Variants of a minibinder against the glutaredoxin domain of fission yeast glutaredoxin-4

The target was the glutaredoxin domain of monothiol glutaredoxin-4 from Schizosaccharomyces pombe.

Target sequence: NERLSTLTNAHNVMLFLKGTPSEPACGFSRKLVGLLREQNVQYGFFNILADDSVRQGLKVFSDWPTFPQLYIKGEFVGGLDIVSEMIENGELQEMLPN

Its site spanned helices, loops and a strand, and the starting design was a helical minibinder of 71 residues.

Starting sequence: SEERRRENFRLADLLSDNFEEARSGDDLARRMGISREALEETYRAFKAYVQRRLGPGAMESFLKAARRLLQ

The target's site included basic residues (Lys18, Arg55, Lys59), acidic ones (Asp63, Asp81) and nonpolar ones (Phe28, Val60, Trp64, Pro65, Ile82). All structures and outcomes here came from computation, and none was confirmed by experiment. Each variant was made from, and compared with, the incumbent, meaning the best binder design up to that point.

1. Changing phenylalanine 62 to glutamate, in the binder's fourth helix, gave a poorer predicted binder. The edit swapped an aromatic ring for a negative charge, but neither design could be placed reliably on the target, so contacts could not explain the result. The start remained the incumbent.

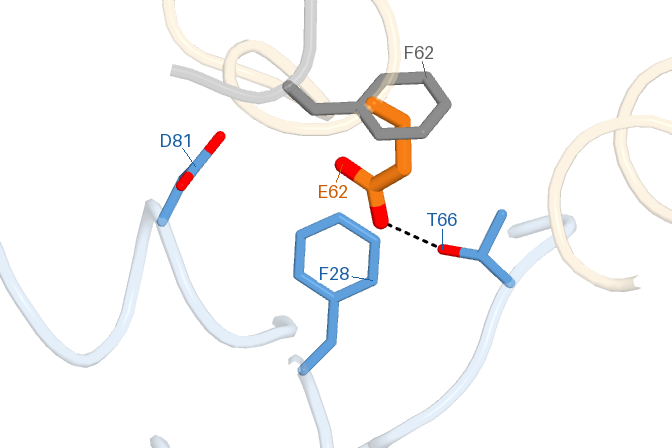
Phenylalanine 62 (gray) to glutamate (orange), with target Phe28, Thr66 and Asp81 in blue. Here and below, any dashes link polar atoms that lie close in one sampled model; the discussion ignores those that don't recur across predictions.

2. Tyrosine 49 to histidine together with lysine 64 to arginine made a far better predicted binder, which became the incumbent. The binder now had a well-defined position on the target. Its His49, in the third helix, hydrogen-bonded to the backbone of target Asp63 and lay against target Trp64, while its Arg64, in the fourth helix, made no consistent contact. The smaller histidine ring may have fitted that loop better than tyrosine, but neither edit was tested alone.

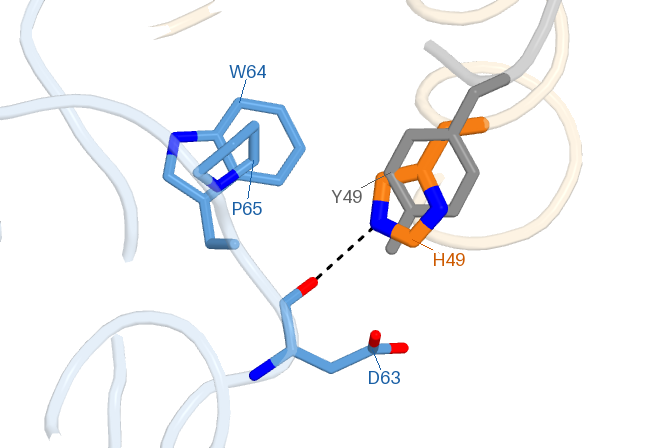
Tyrosine 49 to histidine, with target Asp63, Trp64 and Pro65.

3. Phenylalanine 62 to glutamate, tried on this new incumbent, produced a poorer predicted binder and was dropped. The phenylalanine had rested on target Phe28, with a backbone hydrogen bond to target Asp81. Glutamate still touched Phe28, but lost that bond and brought its charge near Asp81. Repulsion may have contributed in this background, although contacts along the binder's first helix shifted too.

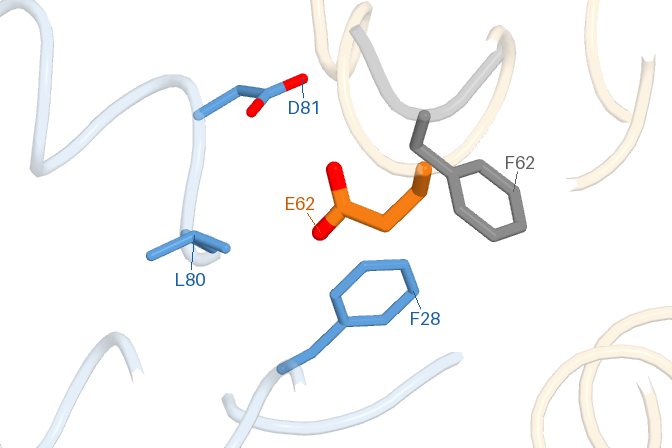
Phenylalanine 62 to glutamate, with the old binder overlaid on the new pose, and target Phe28, Leu80 and Asp81.

4. Methionine 59 to histidine, in the loop before the fourth helix, yielded a comparable predicted binder, so the incumbent stayed. Methionine had touched target Trp64 and Asp81. Histidine kept the Trp64 packing and hydrogen-bonded to both, with backbone involved at Asp81. Binder Ser16 and Asp17 lost packing contacts, perhaps cancelling the gains.

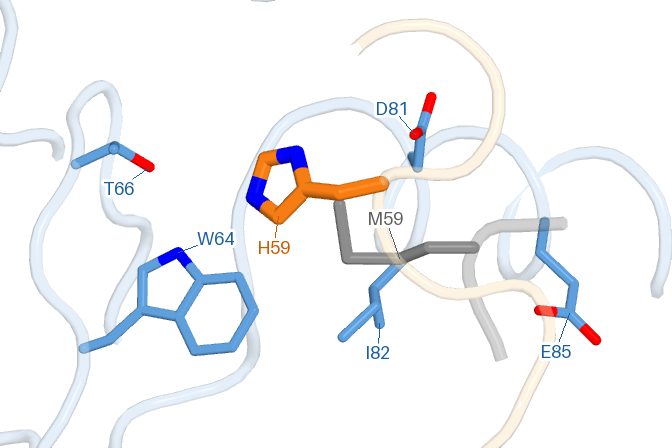
Methionine 59 to histidine, with target Trp64, Thr66, Asp81, Ile82 and Glu85.

5. The variant combining methionine 59 to phenylalanine with phenylalanine 62 to tyrosine was a far poorer predicted binder and was discarded. The old residues had contacted target Trp64, Asp81 and Phe28, whereas the variant had no dependable placement. A rigid ring at 59 or an extra hydroxyl at 62 may have crowded the interface, but their effects could not be separated.

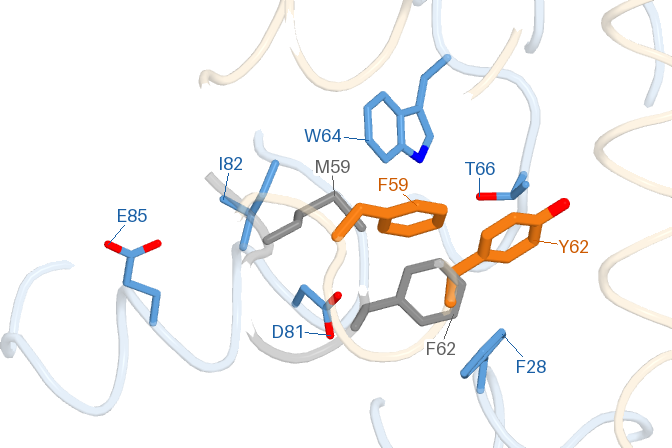
Methionine 59 to phenylalanine and phenylalanine 62 to tyrosine, with target residues including Phe28, Trp64 and Asp81.

6. With arginine 53 to glutamine, in the third helix, the design was a poorer predicted binder. Arginine had formed a salt bridge with target Asp63, hydrogen-bonded to the backbone of target Ser62, and lain along Asp63 and Trp64. Glutamine only grazed Asp63, presumably lacking the reach and charge that this acidic loop favored. Arginine was retained.

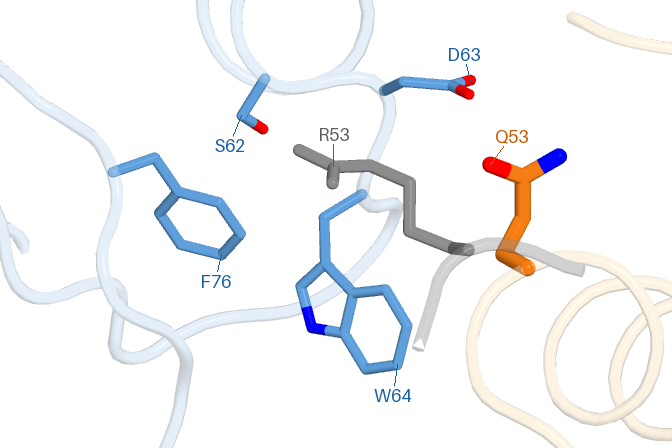
Arginine 53 to glutamine, with target Ser62, Asp63, Trp64 and Phe76.

7. Glutamate 60 to threonine, in the binder's loop, gave a better predicted binder and was carried forward. Glutamate had held no lasting contact, and threonine merely brushed target Asp81. Removing a negative charge near that aspartate may have helped. So may changes elsewhere: binder Glu20 and Arg53 gained hydrogen bonds to the target backbone and binder Phe46 met target Thr66, though some first-helix packing was lost.

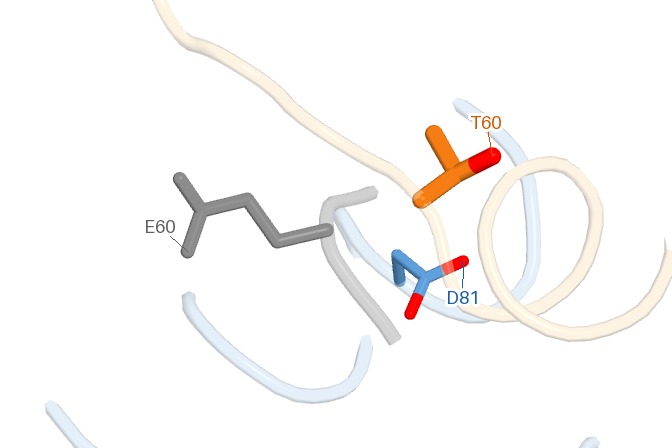
Glutamate 60 to threonine, with the old binder overlaid on the new pose, and target Asp81.

8. Phenylalanine 62 to isoleucine resulted in a far better predicted binder, the next incumbent. Phenylalanine had by then touched only target Phe28, whereas isoleucine reached both Phe28 and Thr66. Binder Ser16 also gained contact with target Thr66, and binder Thr60 with target Trp64. The smaller side chain plausibly let its neighbors settle closer.

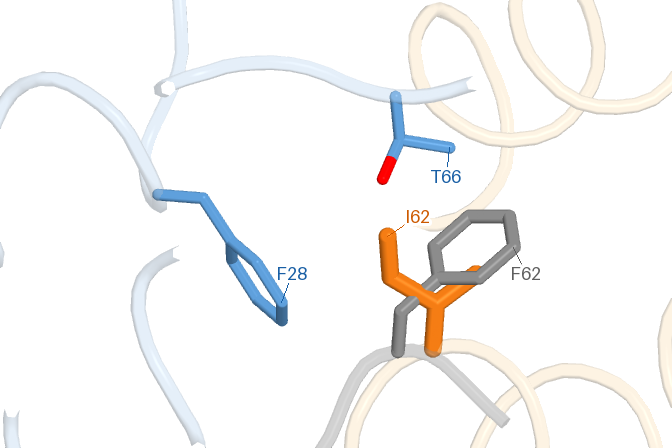
Phenylalanine 62 to isoleucine, with target Phe28 and Thr66.

9. Pairing arginine 5 to tryptophan with valine 50 to isoleucine made a far poorer predicted binder, and neither edit was kept. In the first helix, Arg5 had leaned on target Val60 and formed a salt bridge with target Asp63; tryptophan found no stable partner. In the third helix, isoleucine touched target Trp64 as valine had, but nearby binder Leu54 lost target Ile82. The lost bridge or the added bulk at either position could have contributed.

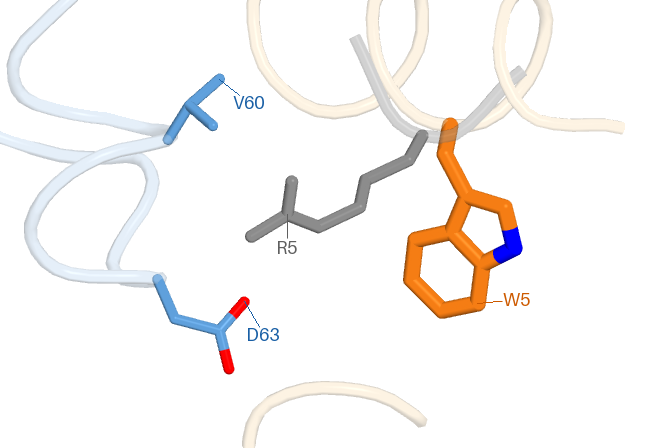
Arginine 5 to tryptophan, with target Val60 and Asp63.

10. Isoleucine 62 to glutamate left a similar predicted binder, and isoleucine stayed. Glutamate preserved the contact with target Phe28 and replaced packing against target Thr66 with a hydrogen bond, while sitting near the negative charge of target Asp81. That bond was absent in variant 3 and may have offset the repulsion here. The cost of glutamate apparently depended on its surroundings.

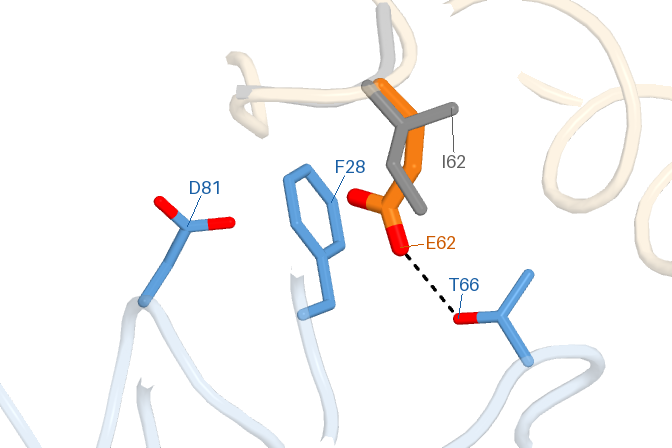
Isoleucine 62 to glutamate, with target Phe28, Thr66 and Asp81.

11. After arginine 5 to histidine, the design was about as good a predicted binder as the incumbent, which was retained. Histidine gave up the packing against target Val60 and the salt bridge, scarcely reaching target Asp63, while binder Phe9 gained target Trp64. The bridge therefore looked dispensable, and its loss alone was unlikely to explain variant 9.

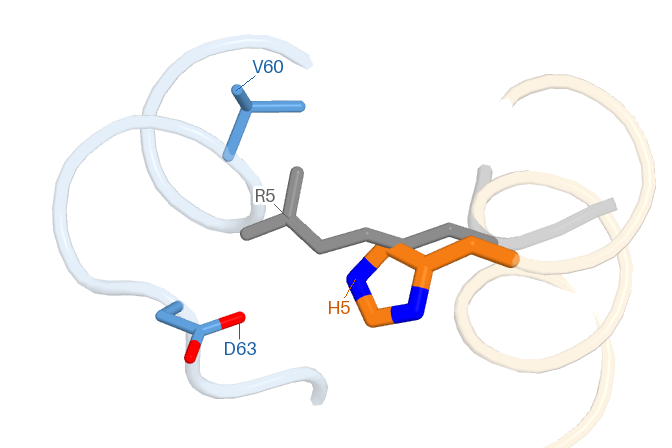
Arginine 5 to histidine, with target Val60 and Asp63.

12. Serine 61 to glutamate, in the fourth helix, probably made a poorer predicted binder and was not adopted. Both residues touched target Phe28 and had a backbone hydrogen bond to target Asp81. Serine's side chain also bonded to Asp81, however, and glutamate replaced that pairing with two neighboring negative charges, a likely penalty.

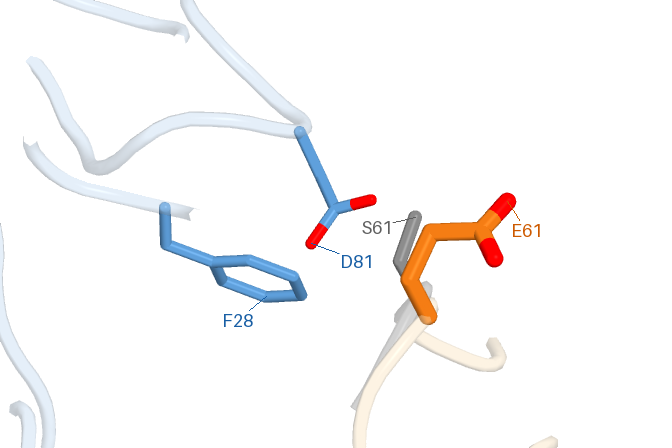
Serine 61 to glutamate, with target Phe28 and Asp81.

13. Aspartate 13 to tryptophan, in the first helix, gave a far poorer predicted binder and was rejected. Aspartate had formed salt bridges with target Lys18, Arg55 and Lys59. With tryptophan, no convincing complex emerged. A bulky neutral ring presumably could not replace a small acid within that basic cluster.

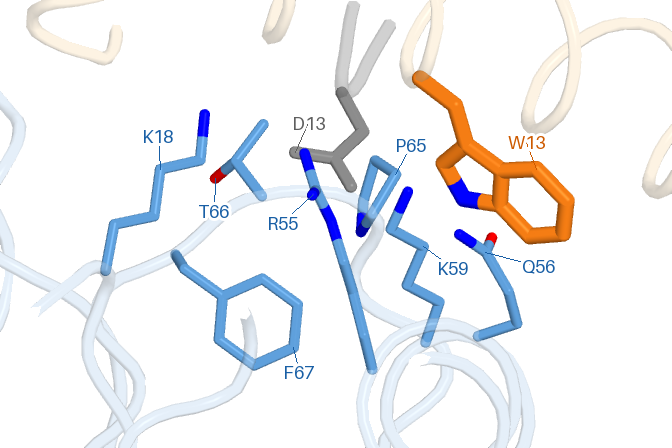
Aspartate 13 to tryptophan, with target residues including Lys18, Arg55 and Lys59.

14. Together, glutamate 20 to asparagine and histidine 49 to lysine produced a far poorer predicted binder, leaving the incumbent in place. The old residues had hydrogen-bonded to the target backbone at Gly27 and Asp63, respectively, and the variant's position on the target was uncertain. Such bonds depend on side-chain length and geometry, so either edit, or both, might have been responsible.

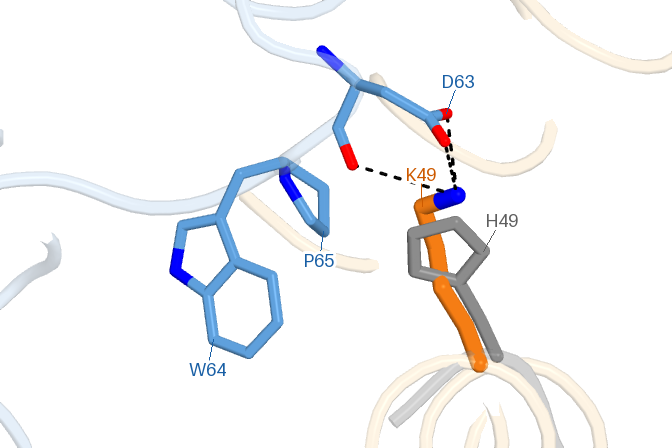
Histidine 49 to lysine, with target Asp63, Trp64 and Pro65.

15. Phenylalanine 19 to valine, in the first helix, made a better predicted binder and was kept. Both side chains sat against target Phe28. With valine, binder Glu20 also reached Phe28, and binder Arg53 and Thr60 gained packing against target Asp63 and Asp81, respectively, although binder Ser16 lost target Thr66. Less bulk beside Phe28 may again have allowed a closer fit.

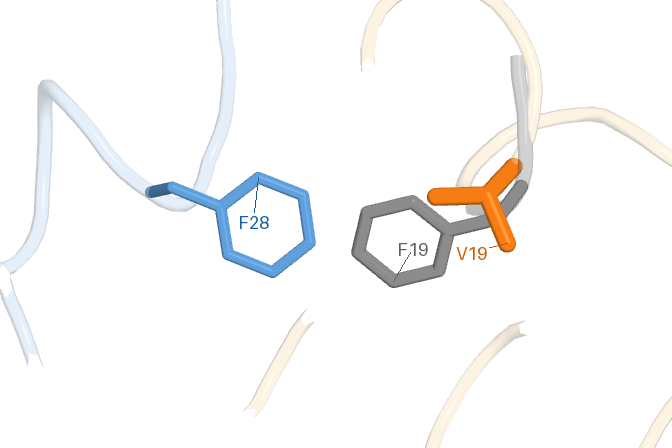
Phenylalanine 19 to valine, with target Phe28.

Variant 15 was the best overall, a far better predicted binder than the start, with a confidently modelled interface. It carried tyrosine 49 to histidine, lysine 64 to arginine, glutamate 60 to threonine, phenylalanine 62 to isoleucine and phenylalanine 19 to valine.

Final sequence: SEERRRENFRLADLLSDNVEEARSGDDLARRMGISREALEETYRAFKAHVQRRLGPGAMTSILRAARRLLQ

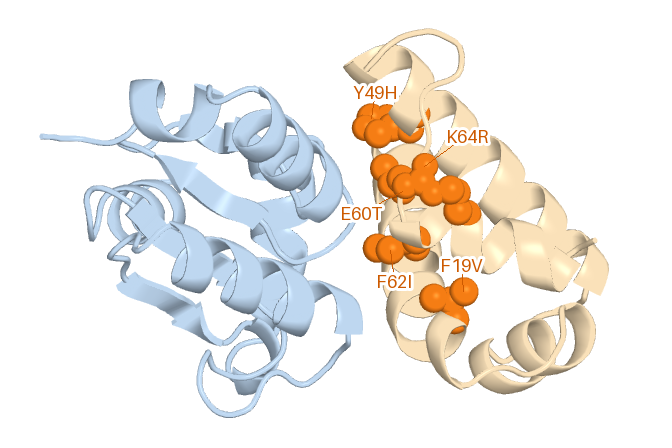
The final complex, with the target pale blue, the binder pale orange and side chains that differ from the start as orange spheres.

On the binder's first helix, the predictions favored a small acid at position 13, facing target Lys18, Arg55 and Lys59, with binder Asp17 alongside. On the third helix, they favored long, positive Arg53 against target Asp63 and Trp64. Binder His49 and Glu20 bonded to the target backbone, and binder Arg64 ended up paired with target Asp81, though none was tested alone. Binder Phe9, Phe46, Val50 and Leu54 supplied nonpolar packing around target Trp64 and Pro65.

Beside target Phe28, the predictions preferred valine at binder position 19 and isoleucine at 62 to phenylalanine. Near target Asp81, they preferred small, neutral hydroxyl residues: Thr60 and probably Ser61. Binder positions 5 and 59 tolerated histidine. The things to avoid were aromatic bulk beside target Phe28, loss of the charged side chains at binder positions 13 and 53, and acids near target Asp81, although glutamate at 62 was tolerated when it hydrogen-bonded to target Thr66.